Engineer: The target is beta-glucosidase from Aspergillus kawachii: MVFQCDKIFYTDLNVPSIEALSVYPSGKKSVSRPVNLWDVIANVTVSVTNTGDRARAEIPQLYLSYPESAKQPVRQLQGFERVELARRERSTVTFPIRRQDVSFWDVEAEQWAVKEGEYKFSAGASSRDLRLSRTVTIRTDRCLVLAVVRVINNSLIV

The starting minibinder is: GPEEDRKFLIEAFNLAEEVQRKLQSLSPEKRQAQINYVAQPLDPSLSKAQKMQTILDRLNAARAFADSQ

Here is the predicted structure of the unmutated complex.
Amino acid sequence: MVFQCDKIFYTDLNVPSIEALSVYPSGKKSVSRPVNLWDVIANVTVSVTNTGDRARAEIPQLYLSYPESAKQPVRQLQGFERVELARRERSTVTFPIRRQDVSFWDVEAEQWAVKEGEYKFSAGASSRDLRLSRTVTIRTDRCLVLAVVRVINNSLIV
Amino acid sequence: GPEEDRKFLIEAFNLAEEVQRKLQSLSPEKRQAQINYVAQPLDPSLSKAQKMQTILDRLNAARAFADSQ
């Protein structure tokens, strides 16, 4: 028995691992925001396949769920792309993720700060039709933890 | 002994993770100052127990500094 729910099939959601980010952005500030907030930190990809016999258009959407500590109520639409698929055609859609997409305003620092934690990327045809999900951990620079490791390794045998 | 070492490592790294998170809200200058403080070499004449306590004392002080900001 072949289990087939619709004629557009989503596969291969890939969220590459993200290198540790500085907490605060760098670079020359524009009027309202530092310029490196626009830097792409990862390219998320998903493949969509028209398994049907007729050409179809699809609008793959990517949603982002934030760590619980960010206190976000619901998934946020991160991007969308319209693709036209011939019969049996497969296409890969790329969604660039930028530093600003994982940054939140830090009132005390008066700056955008990366919130480290687990982020869930979900791809589908709408907010109510999410087909694939992947969770990745975003970390910030761990200079203090590394300093503790170094002090222990240099001075103790534990 | 080995149980004391294990307890120290757990406490030190849990505290270091907490301090790391708290330091993220400080200015870069204040954050670097706390990192430099924690990273100081240990006095080689201290006993192993004294070295372990010094590390914990530094982490607690950095936490207190961050909390006061």

Analyst: Every structure and binding outcome here is computed, not measured.

Engineer: Hypothetically, would Glu17His, Asn36Asp and Lys51Leu make this binder worse or better at binding?

Analyst: Better, by prediction, so this candidate becomes the reference, the design to beat. Asn36 had no steady contact; in a shifted pose, Asp36 on helix 2 meets target Ser22 and hydrogen-bonds to the backbone of target Val23 and Tyr24. A carboxylate suits exposed backbone NH groups. His17 trades a salt bridge with target Arg142 for packing on target Val145, while Leu51 keeps contact with target Leu156 but gives up a hydrogen bond. The credit can't be divided.

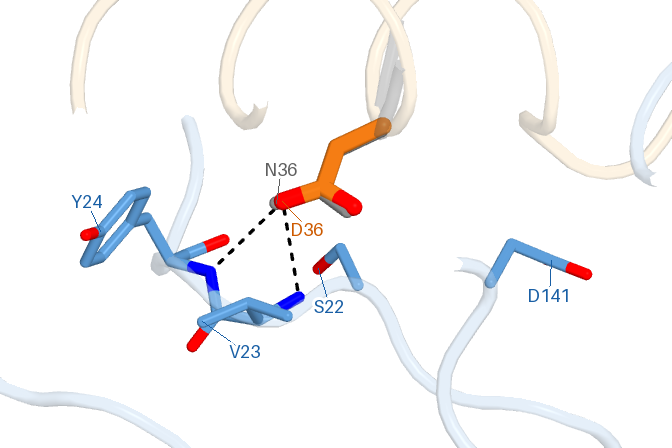
Asn36Asp beside target Ser22, Val23 and Tyr24, with the old side chain gray, the new orange and the target blue. The close-ups each come from a single predicted structure, whose polar contacts are dashed; some don't hold up in repeat predictions, and the text doesn't count them.

Engineer: Would the variant with Phe13Leu and His17Glu be a stronger or weaker candidate?

Analyst: Much weaker, the prediction suggests. Phe13 on helix 1 lies against target Val148, Val149 and Ile152, whereas leucine only grazes that helix. Glu17 still meets target Val145, so the likelier cost is losing the ring's broad hydrophobic surface.

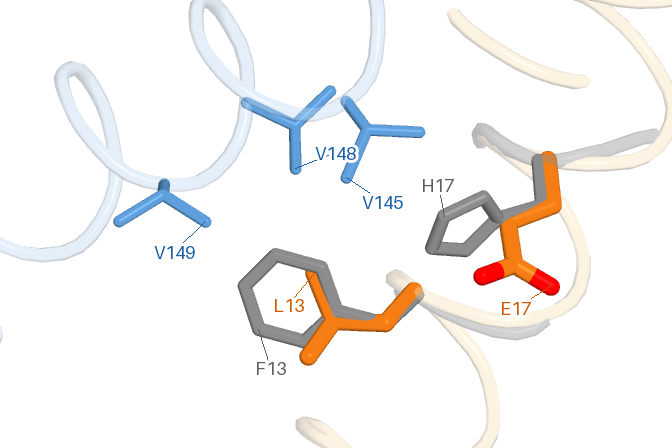
Phe13Leu and His17Glu near target Val145, Val148 and Val149.

Engineer: Do Gln32Arg and Asp36Ile improve binding, or are they a liability?

Analyst: They're a large predicted liability. Arg32 finds a salt bridge with target Glu116 but abandons glutamine's contacts with target Val23, Tyr24 and Asp141. Ile36 has no side-chain hydrogen bonding to offer and makes no lasting contact. One new charge pair apparently can't replace helix 2's hold on these loops.

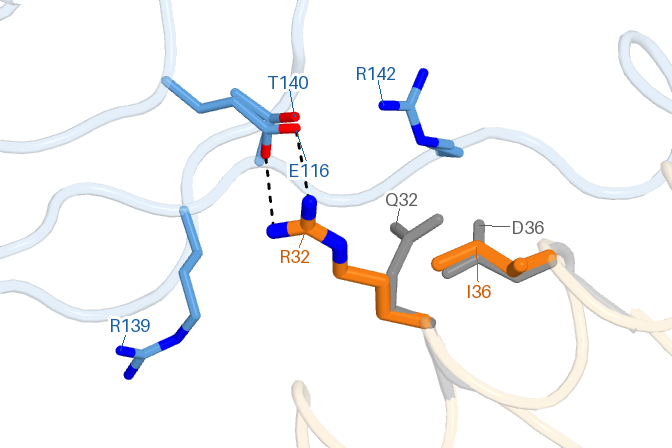
Gln32Arg and Asp36Ile, with target Glu116 and Arg142.

Engineer: Would Leu9Phe and Ala16Pro make binding worse or better?

Analyst: Far worse, as modelled, with no reliable pose. In the reference, Leu9 touches target Ile152, and Ala16 sits against target Val145 and Val148. Proline removes a backbone hydrogen bond and may distort helix 1, though the phenylalanine could contribute.

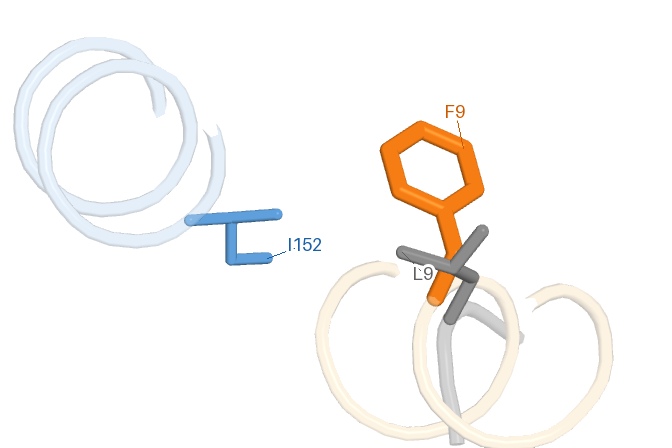
Leu9Phe by target Ile152, overlaid on the reference pose.

Engineer: Is a candidate with Glu29Ser and Ala33Gln stronger or weaker?

Analyst: Stronger, the prediction says, and it becomes the reference. Ser29 keeps glutamate's contact with target Tyr24 and adds target Ala109. Gln33 brushes Tyr24, where alanine had no steady partner. A small, neutral residue at 29 may fit this loop surface more closely, but neither substitution is tested alone.

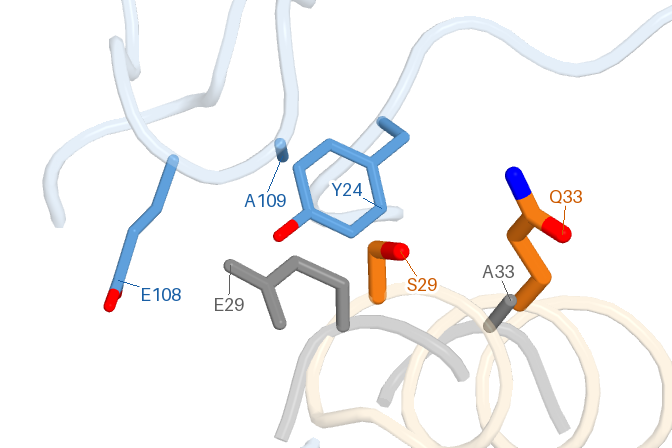
Glu29Ser and Ala33Gln near target Tyr24 and Ala109.

Engineer: Do Asp36Phe and Val38Ala help or hurt?

Analyst: They hurt predicted binding badly. Phe36 rests on target Tyr24, but the backbone hydrogen bonds vanish, and binder Ser29 and Gln32 lose that tyrosine. Ala38 scarcely reaches target Leu144, which valine covered. Both polar anchoring and hydrophobic packing seem to suffer.

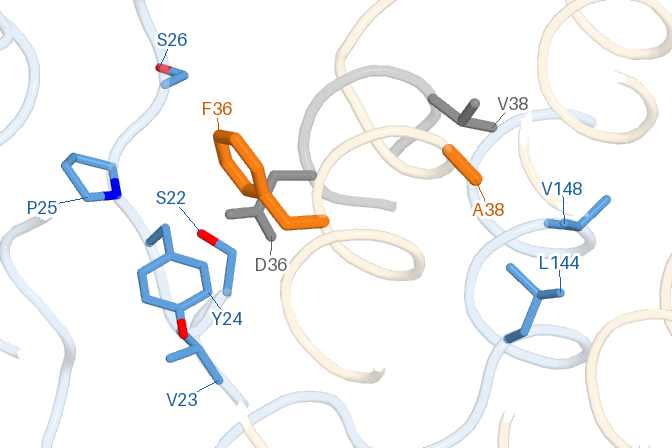
Asp36Phe and Val38Ala, with target Val23, Tyr24 and Leu144.

Engineer: Hypothetically, is the binder worse or better with Asp36Asn and Leu59Arg?

Analyst: Much worse; no dependable complex is predicted. Asn36 removes the charge facing the target's Val23 and Tyr24 backbone. Arg59 puts a charge where helix 3's leucine met the hydrophobic target Val148. Either could be responsible.

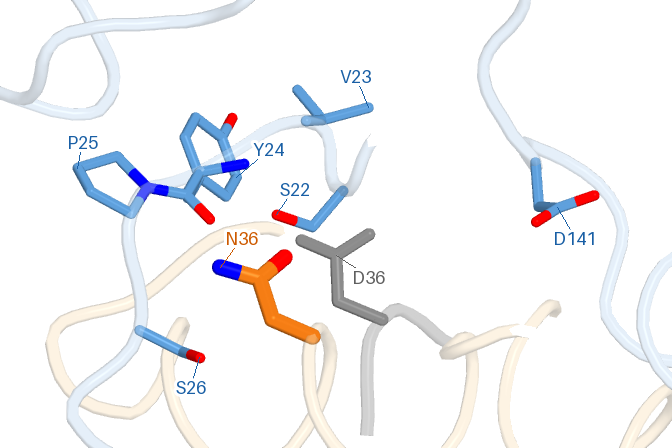
Asp36Asn near target Val23 and Tyr24, overlaid on the reference pose.

Engineer: Would Val19Ile, Gln33Ala and Asp36Asn give a stronger or weaker candidate?

Analyst: Far weaker, by prediction. Ile19 meets target Leu144 just as valine did, and Ala33 loses only a faint contact. Asn36, however, barely reaches target Val23 and Tyr24, and the hydrogen bonds are gone. Asparagine has nearly aspartate's shape, so I infer that the carboxylate matters, although it isn't isolated here.

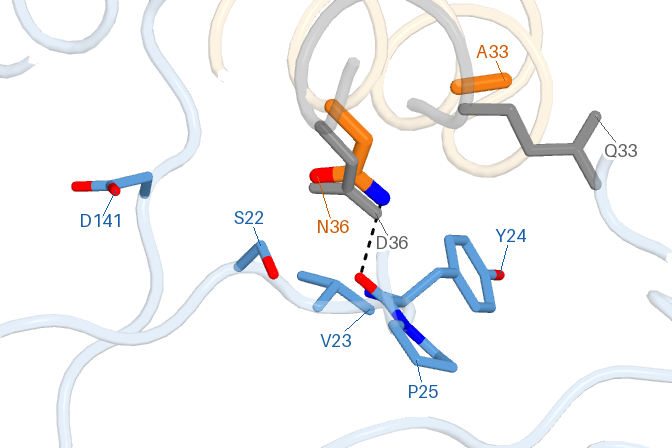
Asp36Asn and Gln33Ala beside target Val23 and Tyr24.

Engineer: Are Glu4Asp and Leu23Met an improvement or a liability?

Analyst: A predicted improvement, and both carry into the reference. Leu23 only skimmed target Leu144; the longer, flexible methionine settles against it. Binder Leu59 also gains Leu144, and binder Gln33 firms up on target Tyr24. Position 4 has no steady contact either way, making Met23 the likelier cause.

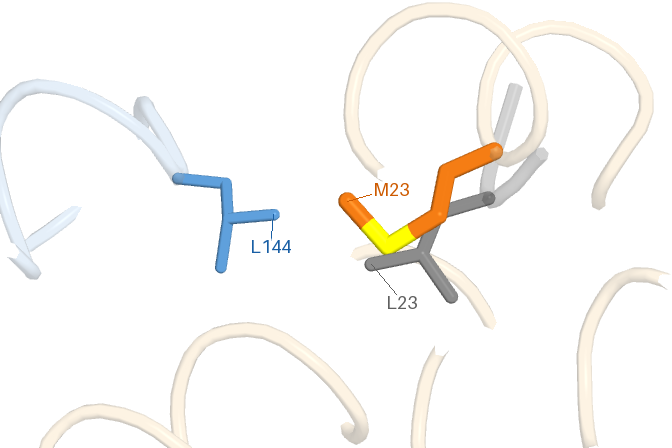
Leu23Met beside target Leu144.

Engineer: Would Leu9Ile and Leu42Lys make binding worse or better?

Analyst: Neither; the prediction is about level, so the reference stays. Ile9 has a lighter touch on target Ile152. In the binder's loop, Lys42 gives up leucine's packing on target Val151 and Ser155, just grazing Ser155 and Asn154. The contacts don't explain why this costs so little.

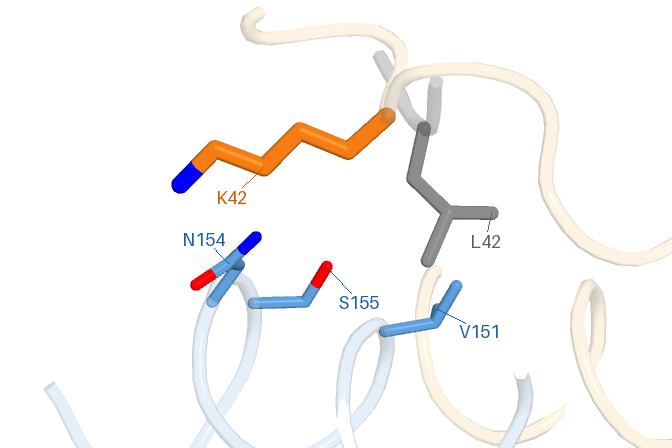
Leu42Lys near target Val151, Asn154 and Ser155.

Engineer: Is the His17Trp, Gln32Leu and Ile35Glu variant stronger or weaker?

Analyst: Much weaker, it seems, with no convincing predicted pose. Ile35 lies along the target from Asp141 to Leu144, where glutamate would put a charge near both an acid and a hydrophobic side chain. Leu32 can't make glutamine's hydrogen bond to the target's Asp141 backbone, and Trp17 may crowd target Val145.

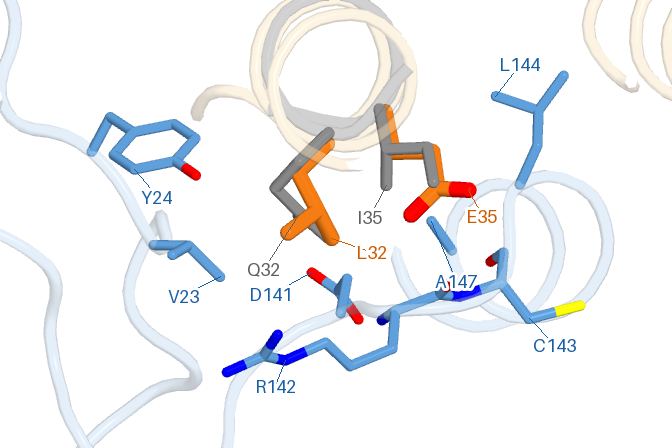
Ile35Glu and Gln32Leu near target Tyr24, Asp141 and Leu144, overlaid on the reference pose.

Engineer: Do Ala16Phe and Ala39Ser improve binding or hinder it?

Analyst: They greatly hinder predicted binding, leaving the placement uncertain. Ala16 sits against target Val145, probably with too little room for a ring. Ala39 touches target Asp141, and its backbone hydrogen-bonds to target Arg150. Serine could keep that bond, so I suspect the phenylalanine more.

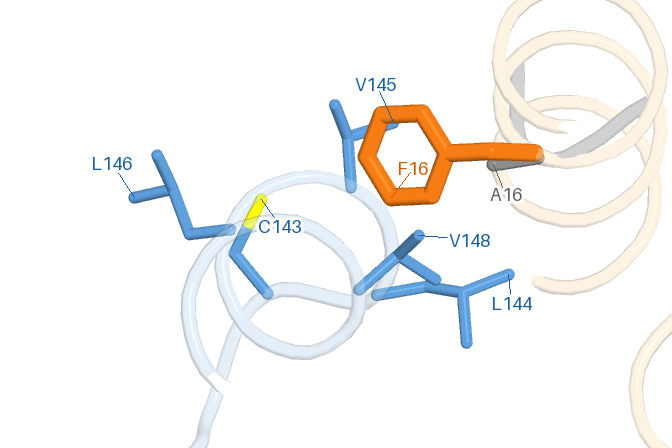
Ala16Phe near target Leu144, Val145 and Val148, overlaid on the reference pose.

Engineer: Would Leu9Met, Ala16Val and Val19Pro leave the binder worse or better?

Analyst: Far worse, the model suggests, and it can't settle on a pose. All three positions face the target's helix, at Ile152, Val145 and Leu144 respectively. Proline may kink helix 1, and the branched valine is bulkier and less helix-friendly than alanine.

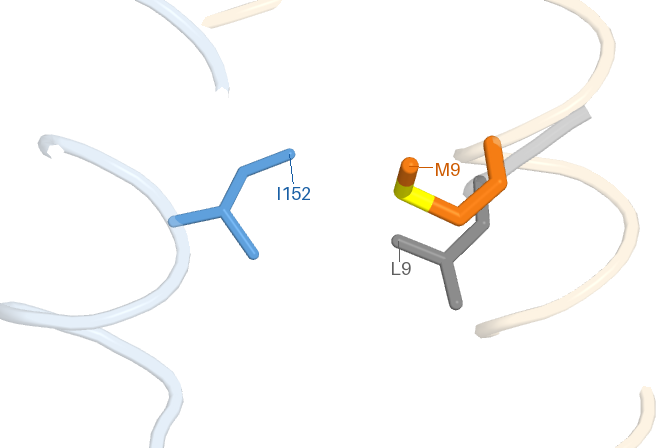
Leu9Met by target Ile152, overlaid on the reference pose.

Engineer: Would Phe8Tyr with Met23Arg be a stronger or weaker candidate?

Analyst: Much weaker, with no trustworthy complex predicted. Phe8 nestles against target Ile152 and Leu156, and Met23 against target Leu144. Adding a hydroxyl to one hydrophobic contact and a charge to the other plausibly makes both costlier to bury.

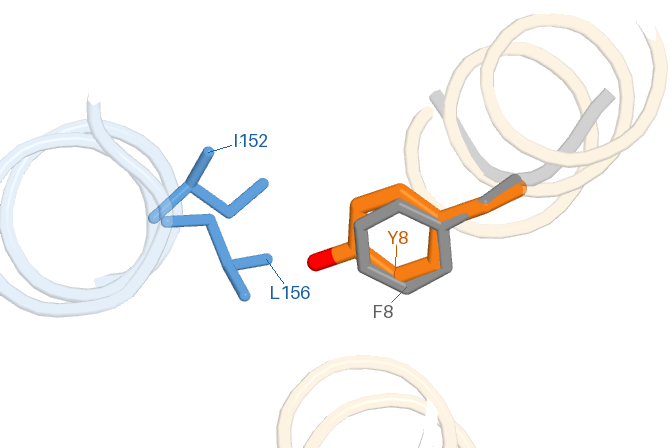
Phe8Tyr near target Ile152 and Leu156, overlaid on the reference pose.

Engineer: Are Val19Ile, Ala39Glu and Leu42Phe a benefit or a liability?

Analyst: A severe predicted liability, without a reliable pose. Glu39 would bring a longer, negative side chain up to target Asp141, inviting crowding and repulsion. Ile19 and Phe42 add bulk against target Leu144 and Val151 respectively, so the blame stays uncertain.

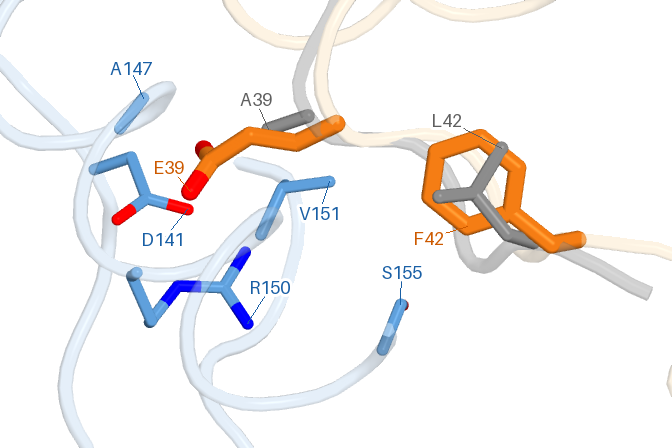
Ala39Glu and Leu42Phe near target Asp141, Arg150 and Val151, overlaid on the reference pose.

Engineer: Hypothetically, do Gln20Ile, Ile35Glu and Leu51Phe make binding worse or better?

Analyst: Far worse; the predicted complex is unconvincing. Gln20 hydrogen-bonds to the backbone of target Leu144 and Val145, at the start of their helix, which isoleucine's side chain can't do. Glu35 again puts charge into a packed site, and Phe51 enlarges the residue facing target Leu156.

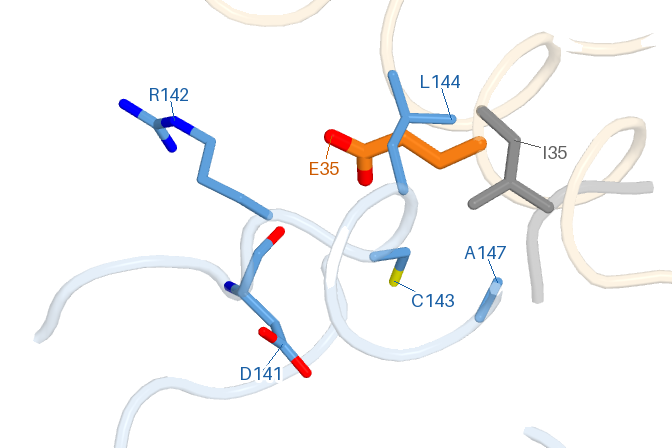
Ile35Glu beside the target's Asp141 to Leu144 stretch.

Engineer: Is a candidate carrying Gln20His and Leu59Tyr stronger or weaker?

Analyst: Much weaker by prediction, and it sits elsewhere. His20 leaves target Leu144 and Val145 to hydrogen-bond with target Lys71 and Gln72. Tyr59 just brushes target Leu77, whereas leucine met target Leu144 and Val148. The rings may fit the original site poorly, and new hydrogen bonds needn't mean progress.

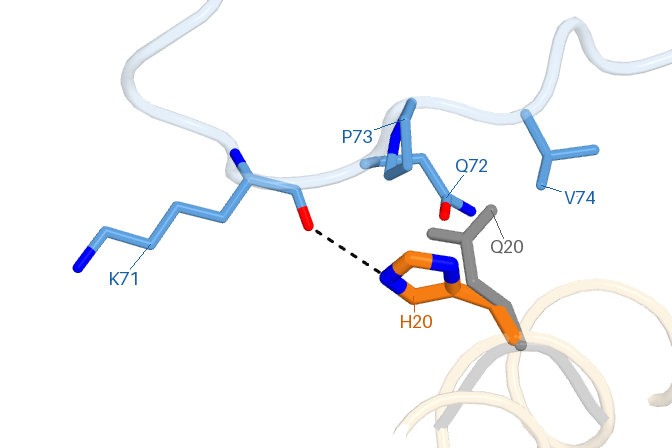
Gln20His near target Lys71, Gln72 and Pro73.

Engineer: Do Gln32Asp and Val38Tyr help binding or harm it?

Analyst: They're predicted to harm it greatly, with no clear placement. Asp32 is shorter than glutamine and can't donate its hydrogen bond to the target's Asp141 backbone. Tyr38 may be too large for valine's place against target Leu144.

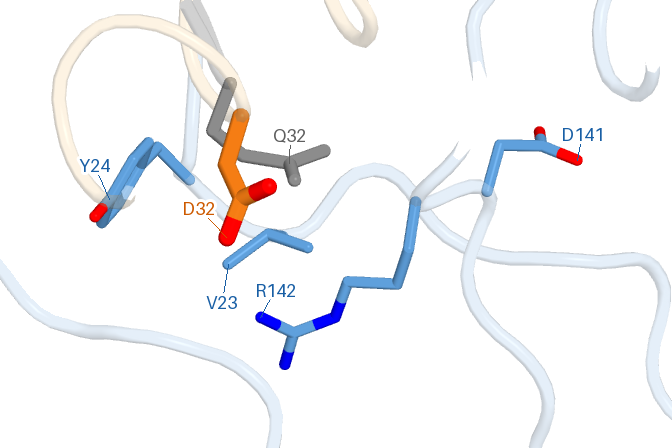
Gln32Asp near target Val23, Tyr24 and Asp141, overlaid on the reference pose.

Engineer: Would Leu9Phe, Gln32Asn and Leu51His make the binder worse or better?

Analyst: Far worse, as modelled, in a shifted pose. Phe9 keeps target Ile152 and His51 keeps target Leu156, both adding target Ile157. But Asn32 bonds to the target's Thr140 backbone, giving up glutamine's contacts with target Val23, Tyr24 and Asp141. Binder Phe13 loses target Val148, and binder Ser29 loses target Tyr24. New salt bridges with target Asp141 and Arg142 apparently don't compensate.

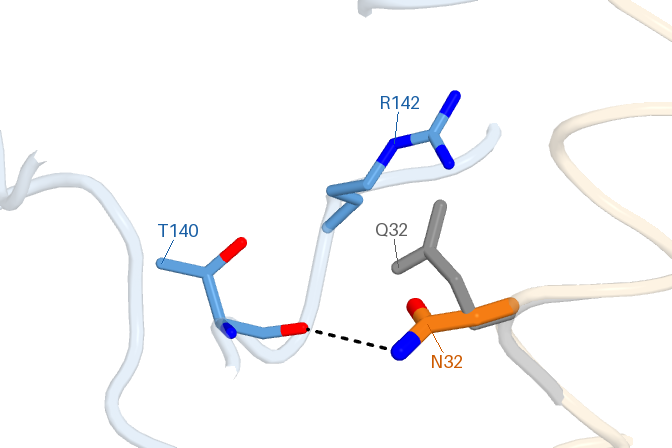
Gln32Asn near target Thr140 and Arg142.

Engineer: Which design is best overall?

Analyst: The reference carrying Glu4Asp, Glu17His, Leu23Met, Glu29Ser, Ala33Gln, Asn36Asp and Lys51Leu. It is predicted to bind far better than the start, with a confidently modelled interface.

Its sequence is: GPEDDRKFLIEAFNLAHEVQRKMQSLSPSKRQQQIDYVAQPLDPSLSKAQLMQTILDRLNAARAFADSQ

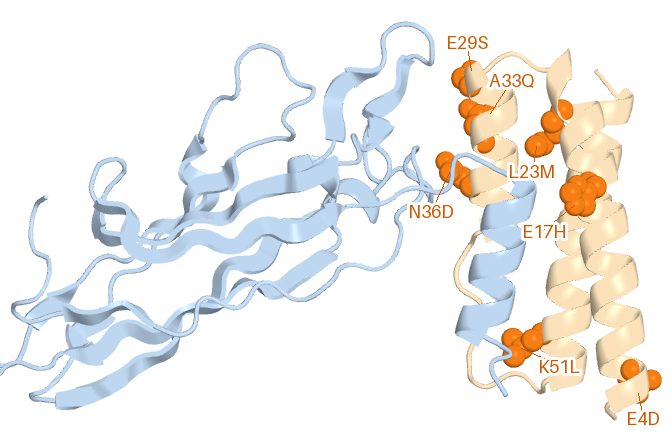
The final complex, with the target pale blue, the binder pale orange and substituted side chains as orange spheres.

Engineer: What does this target want from a binder?

Analyst: The predictions favor hydrophobic cover for the target's helix. Binder Val19, Met23, Ile35, Val38 and Leu59 surround target Leu144; Phe13 spans target Val148, Val149 and Ile152; and Phe8 and Leu51 meet target Leu156. Binder positions 16 and 39 appear to suit alanine.

They also favor polar side chains matched to the target's backbone: binder Gln20 at Leu144 and Val145, Gln32 at Asp141, and Asp36 at Val23 and Tyr24, supported by Ser29 and Gln33 against that tyrosine.

Since substitutions came in groups, individual preferences remain inferences. Binder positions 9 and 42 show some tolerance, but the predictions argue against prolines in helix 1, charge in the hydrophobic cluster, extra bulk at tight contacts, and trading away those backbone hydrogen bonds.